Interviewer: A helical arginine, met by a cluster of antibody aspartates, marks this site on the anti-sigma factor antagonist from Modestobacter.

The target sequence is: MSAPSGTRDLDVRVGMIDGGCTVTVVGEVDTLGAPVLGGCLDELLACPDVRAVELDLSGVTFLDSAGLTVLVRAHRTAEGSGRVLRLRCGTGRAVLRPLQLTGLVDVLTLADAPDGLSRHLNV

The starting antibody Fv is: VH: QVQLVQSGAEVKKPGSSVKVSCKASGYTSDDDIVHWVRQAPGQGLEWIGVIDPFIGYAAYNQKFKGRATITADKSTSTAYMELSSLRSEDTAVYYCARSRYEDPFSISPFDVWGQGTLVTVSS VL: QIQLTQSPSSLSASVGDRVTITCSASSSVSSVYWYQQKPGKAPKAWIYKTSNLASGVPSRFSGSGSGTDYTLTISSLQPEDFATYYCQQYDNGRWTFGGGTKVEIK

Backbone model:
Amino acid sequence: MSAPSGTRDLDVRVGMIDGGCTVTVVGEVDTLGAPVLGGCLDELLACPDVRAVELDLSGVTFLDSAGLTVLVRAHRTAEGSGRVLRLRCGTGRAVLRPLQLTGLVDVLTLADAPDGLSRHLNV
Amino acid sequence: QVQLVQSGAEVKKPGSSVKVSCKASGYTSDDDIVHWVRQAPGQGLEWIGVIDPFIGYAAYNQKFKGRATITADKSTSTAYMELSSLRSEDTAVYYCARSRYEDPFSISPFDVWGQGTLVTVSS
Amino acid sequence: QIQLTQSPSSLSASVGDRVTITCSASSSVSSVYWYQQKPGKAPKAWIYKTSNLASGVPSRFSGSGSGTDYTLTISSLQPEDFATYYCQQYDNGRWTFGGGTKVEIK
């Protein structure tokens, strides 16, 4: 579960699950935080034992173009290697607004919330 | 309510650049997303691109491949559209327009428009 | 990129006539938006999300459609309805407009 914490405004935690991992992100995914998340996702998506990544963005308070670039890169890496990347976006506007504007809500795999902690997105 | 006021008409030579400004006045919001649309004489509307100043993201119609640059200055509530390598075909009225972010799957209309800026490209 | 084809490109009709304007998308879209533009003026939002009238739009206007085929209907044309009407769609972070339909009153 130990994930690197690269800035005082971003916390990235990795937990192992059967066949993959969860990545929980709290704080701002901006020019400073995006490389931390990107590096974490690059390592996990290169690991042969990780076939699925659940990316929990429900604690993210800000997501800009730097953060969006990381998500796009991770999506392409997962798709190109036959891995699954699923996003939990929560109910906050910080994640959902940039995903709408870029069209990524229609491209990324958004996970259902089994207990209501993350909102199920209707399309 | 918000009003969008654009810079004045311009006459340009082929090969030059133009930068049109769009200043928001009245009540403004972090939810305001700015679009640029042009209309050649006697022709229809053509979407150029969009900026979301809150997240620092801009996107463009592929037709304007590398020629259009859309920026914003939040401190002055002003958006800009710069078009380079001007041709006679770029003669048009250029509009800015606002849409308001509401949710990830409910696209808002362009409900406030600037008055338009005539750009004439002639030798 | 999704293309929108409006039909007809222009029409002329009498006050009181029922007028129907179509907007065909090159592939399925979730909804269509309509704008009214009078000569020398910026466009105005007219119908959003296929069938919802913008504020101040008279009830003689309606919108309908799904998939690739959408319509704007004026049930009883009035002199103030002289304008060009544009459809618009959003897909994958991009917006496009139809070519417009010019409505003229006889």

How do they meet?

Designer: All structures here are computed, so every effect on binding is a prediction rather than a measurement. Numbering is sequential along each chain; HC and LC mark the antibody's heavy and light chains, and unmarked residues are the target's. That arginine, Arg97, forms salt bridges with HC Asp31 and HC Asp52. Nearby, Leu101 lies against hydrophobic HC side chains, and Gln100 hydrogen-bonds with CDR-H3 and CDR-L3.

Interviewer: The parent is always the best design so far. What does HC Tyr57→Asn + HC Tyr101→Phe do?

Designer: Predicted affinity is lower. In the parent, HC Tyr57 in CDR-H2 covers Leu101 and Thr102, while HC Tyr101 in CDR-H3 meets Arg93, Arg97 and Gln100. Losing a ring over the leucine may hurt, but the design cannot be placed reliably, and either mutation could be responsible.

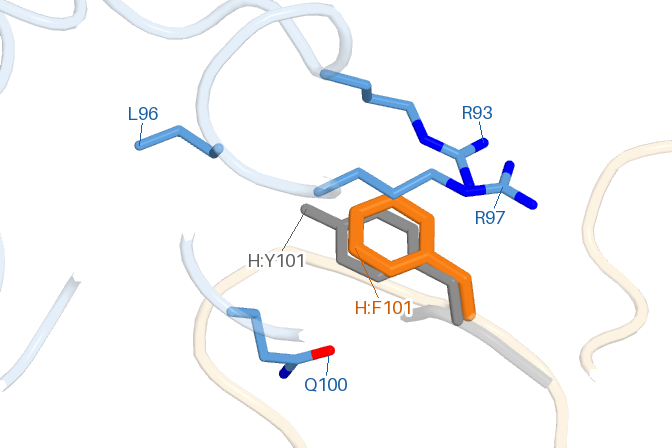
HC Tyr101→Phe is overlaid on the parent's pose, with the old side chain gray, the new orange, and target Arg93, Leu96, Arg97 and Gln100 blue. Dashes in these pictures mark polar contacts in a single prediction; the description keeps to bonds found in a majority of the models.

Interviewer: And HC Asp31→Gln + HC Phe54→Gln?

Designer: That design is inferior by the score. HC Asp31 in CDR-H1 pairs with Arg93 and Arg97, and HC Phe54 in CDR-H2 rests against Arg97. Glutamine supplies neither negative charge nor an aromatic face, a plausible cost beside arginines, though no dependable pose confirms it.

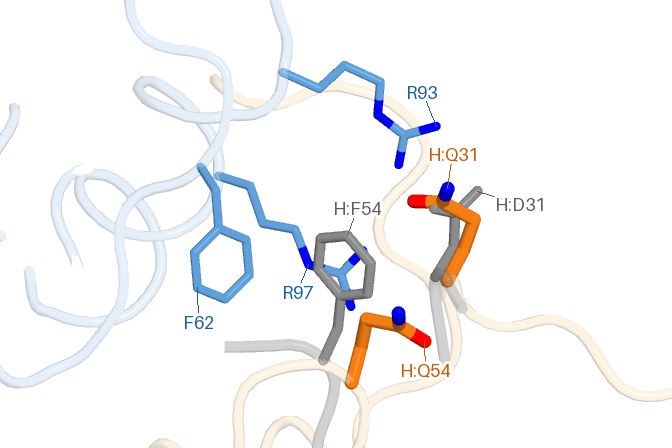
HC Asp31→Gln + HC Phe54→Gln is overlaid on the parent's pose beside target Phe62, Arg93 and Arg97.

Interviewer: What about HC Tyr57→Phe + HC Phe105→Tyr?

Designer: Predicted affinity is higher, and this becomes the parent. HC Phe57 keeps Leu101 and Thr102 and adds the nonpolar Leu68 and Pro98. In CDR-H3, HC Tyr105 trades Val105 for Leu96, Ala113, Pro114 and Leu117, and hydrogen-bonds to the Asp112 backbone. The pose shifts, giving up some packing, including HC Phe54 against Arg97. Both new rings seem suited to their surroundings, so neither gets sole credit.

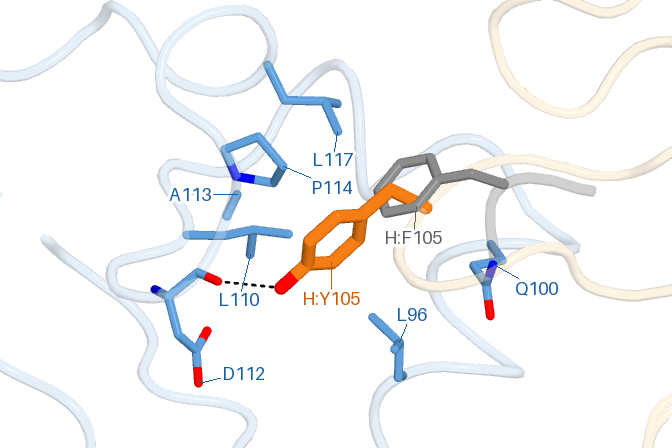
HC Phe105→Tyr appears with target Leu96, Asp112, Ala113, Pro114 and Leu117.

Interviewer: How does HC Phe57→Tyr + HC Tyr105→His fare?

Designer: It is far inferior by the score. A hydroxyl returns to the ring facing Leu68 and Pro98, while the smaller, more polar histidine may cover Leu96, Pro114 and Leu117 poorly. Without a trustworthy pose, both explanations remain inferences.

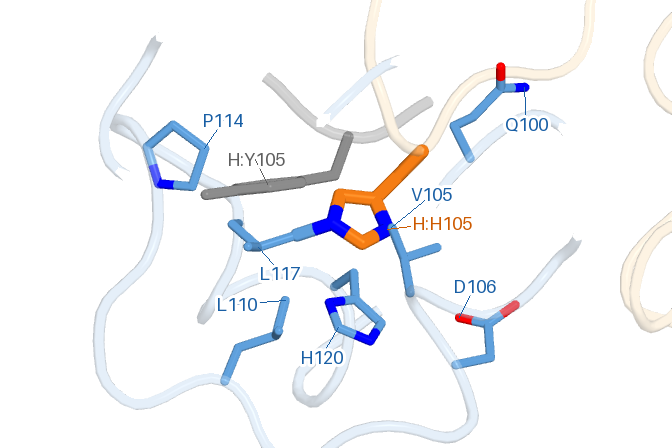
HC Tyr105→His appears with target Gln100, Val105, Pro114 and Leu117.

Interviewer: What happens with LC Asp91→Ser?

Designer: Predicted affinity is essentially unchanged, and the parent stays. This CDR-L3 aspartate sits near the similarly charged Asp106. Serine removes that charge but finds no lasting contact, suggesting that any repulsion costs little.

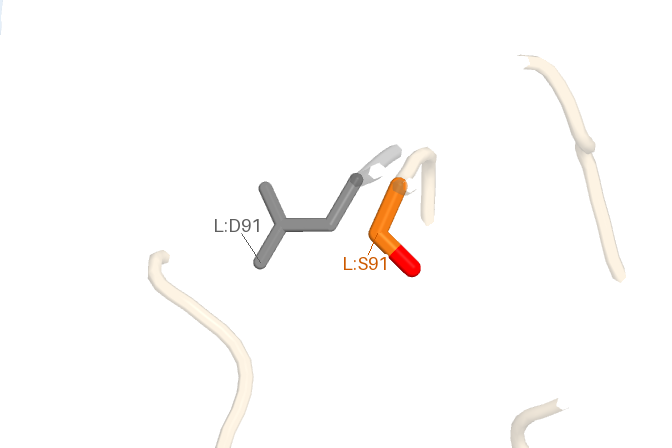
LC Asp91→Ser is shown with no target residue close enough to draw.

Interviewer: And HC Tyr101→Phe + HC Tyr105→Phe?

Designer: Predicted affinity is much lower. Both CDR-H3 rings lose their hydroxyls, one beside Arg97 and Gln100, the other where the parent bonds to the Asp112 backbone. Those polar tips may help seat the loop, but the design's placement is too uncertain to tell.

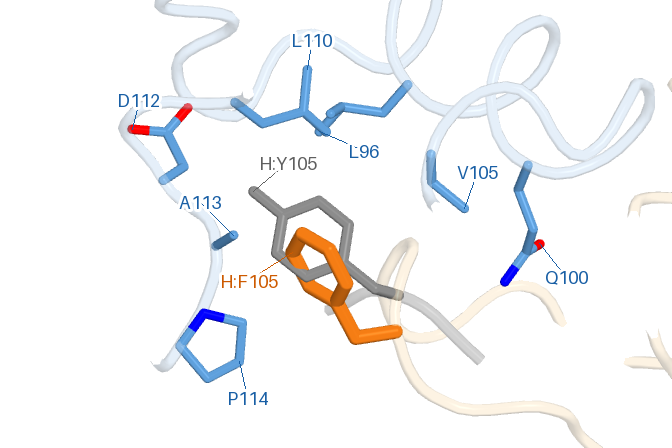
HC Tyr105→Phe appears with target Leu96, Asp112, Ala113 and Pro114.

Interviewer: What does HC Tyr101→Trp do?

Designer: It is superior by the score and carries forward. Tryptophan touches Arg97, Gln100 and Leu101, just as tyrosine does, so new partners do not explain the gain. Its broader ring probably covers this stretch of helix more fully.

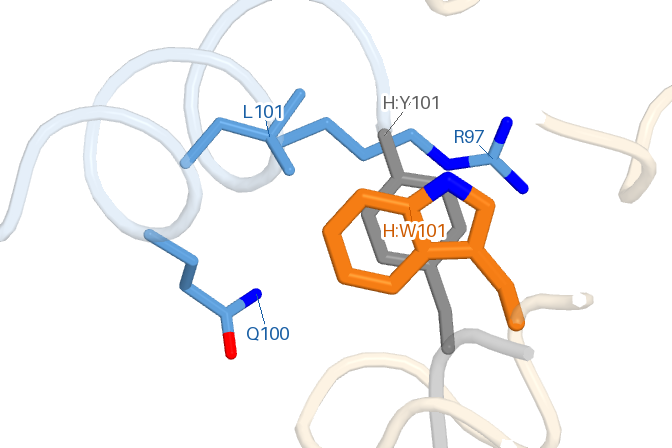
HC Tyr101→Trp appears with target Arg97, Gln100 and Leu101.

Interviewer: How about LC Ser31→Lys + LC Arg94→Pro?

Designer: Predicted affinity is higher, so both join the parent. In CDR-L1, LC Ser31 grazes Val123, whereas lysine has no stable partner. In CDR-L3, proline brushes Thr102, where arginine holds nothing steadily. These contacts explain little.

Elsewhere, HC Val50 gains packing with Leu101, LC Asp91 meets Arg119, and the HC Tyr105 backbone bonds to Gln100, while LC Tyr90 loses its bond to the Gln100 backbone. Proline might reshape its loop, but its effect cannot be separated from lysine's.

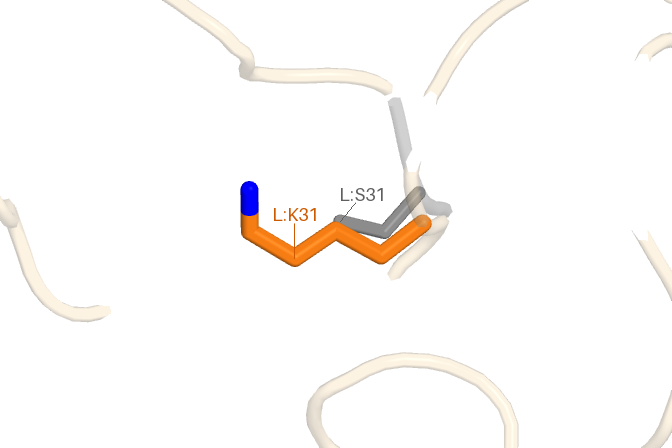
LC Ser31→Lys is shown with the old binder overlaid on the new pose and no target residue within drawing range.

Interviewer: What comes of HC Ile107→Tyr + LC Asn92→Gln?

Designer: By the score, it is far inferior. LC Asn92 hydrogen-bonds to Gln100 and the Leu117 backbone and lies against Val105; the longer glutamine instead rests on Asp106. HC Tyr107 reaches Arg97 from a previously unengaged CDR-H3 position. The pose shifts, separating HC Trp101 from Leu101 and breaking the HC Tyr105 bond to Gln100. Either enlargement could be disturbing a close fit.

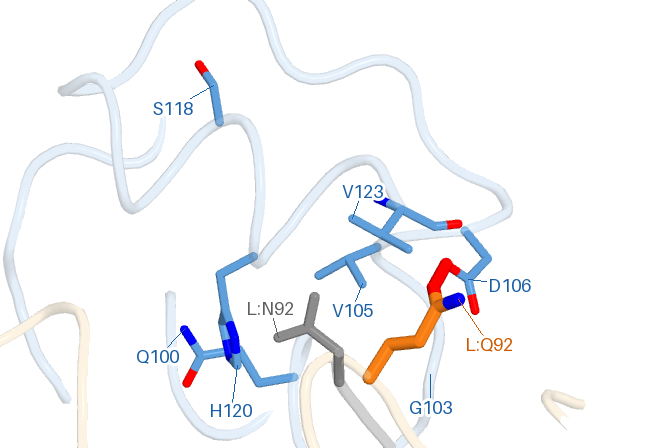
LC Asn92→Gln appears with target Gln100, Gly103, Val105 and Asp106.

Interviewer: And LC Gly93→Met?

Designer: Predicted affinity is lower. This CDR-L3 glycine makes backbone-to-backbone hydrogen bonds with Gln100 and Gly103. Methionine replaces them with packing against Leu101 and Thr102, and LC Asn92 loses Val105. Having no side chain apparently lets the backbones approach, which seems worth more than added hydrophobic surface.

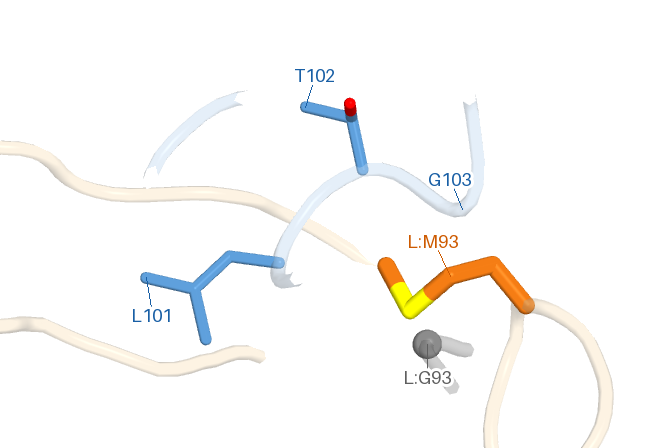
LC Gly93→Met appears with target Leu101, Thr102 and Gly103, the old binder overlaid on the new pose.

Interviewer: What about HC Tyr105→Phe + LC Ser28→Phe?

Designer: The pair is inferior by the score. HC Phe105 keeps Leu96, Pro114 and the backbone bond to Gln100, but exchanges Leu117 for Thr91. LC Ser28 in CDR-L1 only skims His120, and phenylalanine merely skims Asn122 as well. The cost could be lost leucine packing or a largely exposed LC ring.

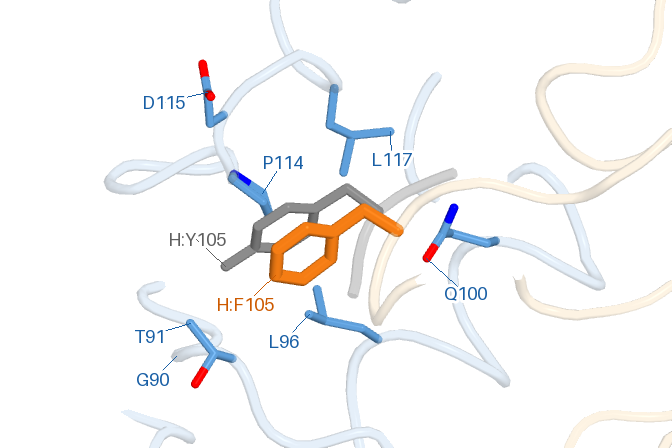
HC Tyr105→Phe appears with target Thr91, Leu96, Gln100, Pro114 and Leu117.

Interviewer: How does HC Ala59→Thr + HC Trp101→Asn compare?

Designer: Its predicted affinity is lower. HC Thr59 in CDR-H2 retains alanine's contacts with Leu101 and Thr102. HC Asn101 makes a backbone hydrogen bond to Arg97 but gives up tryptophan's packing along the helix. Arg97 also loses its bonds with HC Asp30 and HC Asp31. New contacts with Arg93 apparently fail to compensate, though threonine may share the blame.

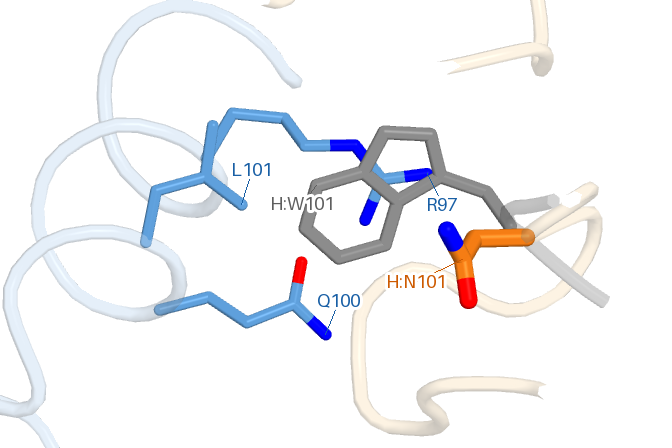
HC Trp101→Asn appears with target Arg97, Gln100 and Leu101.

Interviewer: And HC Trp101→Phe + HC Tyr105→Phe?

Designer: By the score, this is inferior to the parent. HC Phe101 keeps Arg97 and Leu101 but loses Gln100. HC Phe105 loses Pro114 and its backbone bond to Gln100, although HC Pro104 gains such a bond. LC contacts with Arg119 and Val105 also disappear. Together, the smaller rings seem to fill the site less well.

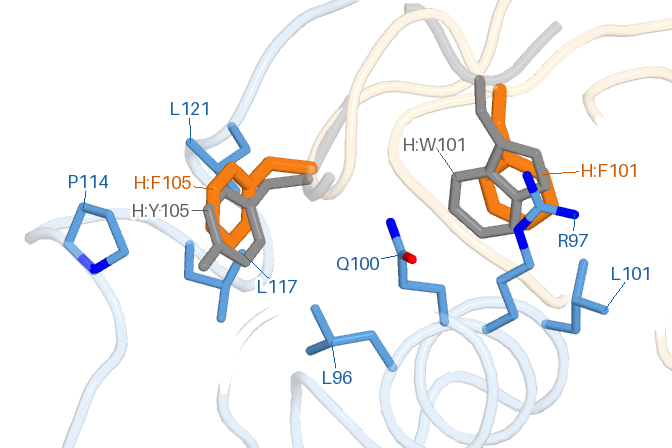
HC Trp101→Phe + HC Tyr105→Phe appears with target Leu96, Arg97, Gln100, Leu101, Pro114 and Leu117.

Interviewer: What does HC Asp52→Gln + LC Asp91→Trp give?

Designer: Much lower predicted affinity. Glutamine removes the CDR-H2 charge that pairs with Arg97, and tryptophan adds bulk where LC Asp91 meets Arg119. Either could disrupt the interface, and no credible pose emerges to distinguish them.

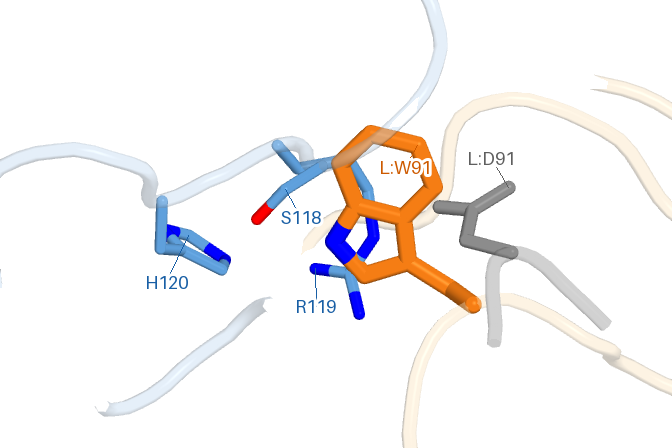
LC Asp91→Trp is overlaid on the parent's pose beside target Ser118, Arg119 and His120.

Interviewer: How about HC Asp52→Val + HC Tyr105→Phe?

Designer: That design is far inferior by the score. Valine cannot form the Arg97 salt bridge, and the ring beside Leu96, Pro114 and Leu117 loses its hydroxyl. The missing charge is a reasonable suspect, but the pose is unresolved and HC Asp52 never changes alone.

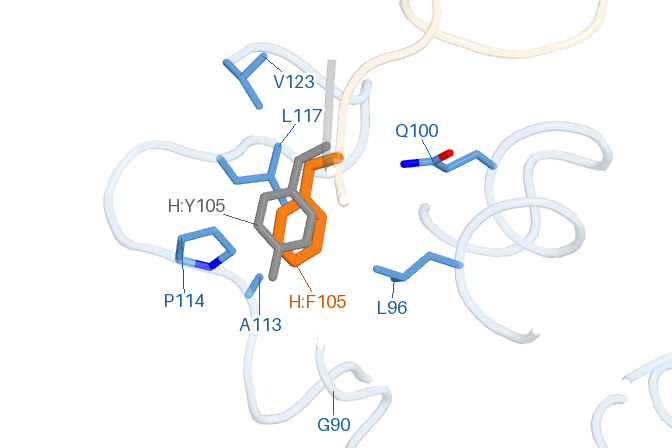
HC Tyr105→Phe appears with target Leu96, Gln100, Ala113, Pro114 and Leu117.

Interviewer: Which design is best overall?

Designer: The one carrying HC Tyr57→Phe + HC Tyr101→Trp + HC Phe105→Tyr + LC Ser31→Lys + LC Arg94→Pro. Its predicted affinity is much higher than the starting design's, with moderate confidence in the modelled interface.

Its sequence is: VH: QVQLVQSGAEVKKPGSSVKVSCKASGYTSDDDIVHWVRQAPGQGLEWIGVIDPFIGFAAYNQKFKGRATITADKSTSTAYMELSSLRSEDTAVYYCARSRWEDPYSISPFDVWGQGTLVTVSS VL: QIQLTQSPSSLSASVGDRVTITCSASSSVSKVYWYQQKPGKAPKAWIYKTSNLASGVPSRFSGSGSGTDYTLTISSLQPEDFATYYCQQYDNGPWTFGGGTKVEIK

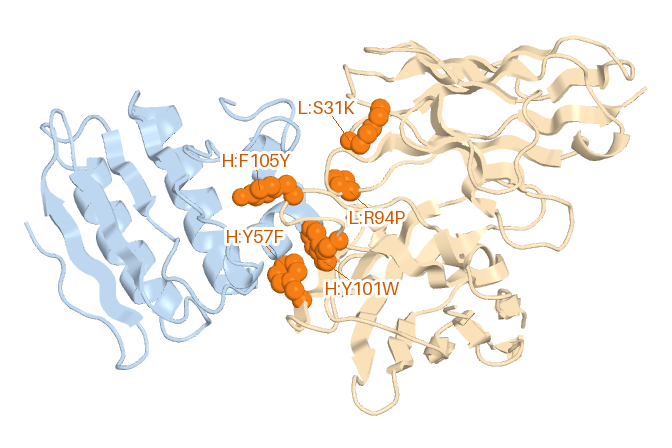
The whole final complex shows the target in pale blue, the binder in pale orange, and side chains differing from the start as orange spheres.

Interviewer: What does this target want from a binder?

Designer: The predictions favor acidic side chains at HC 31 and HC 52 facing Arg97, and a broad aromatic at HC 101 across Arg97, Gln100 and Leu101, where tryptophan improves the design on its own. Paired mutations support phenylalanine at HC 57 over Leu68, Pro98 and Leu101, and tyrosine at HC 105 against Leu96, Pro114 and Leu117.

They also favor a compact LC Asn92 and LC Gly93 for hydrogen bonding around Gln100, with LC Lys31 and LC Pro94 kept together for a possibly indirect benefit. They argue against neutralizing the partners of Arg97, shrinking the CDR-H3 rings, or adding bulk from LC 91 through LC 93, where the antibody approaches the target closely.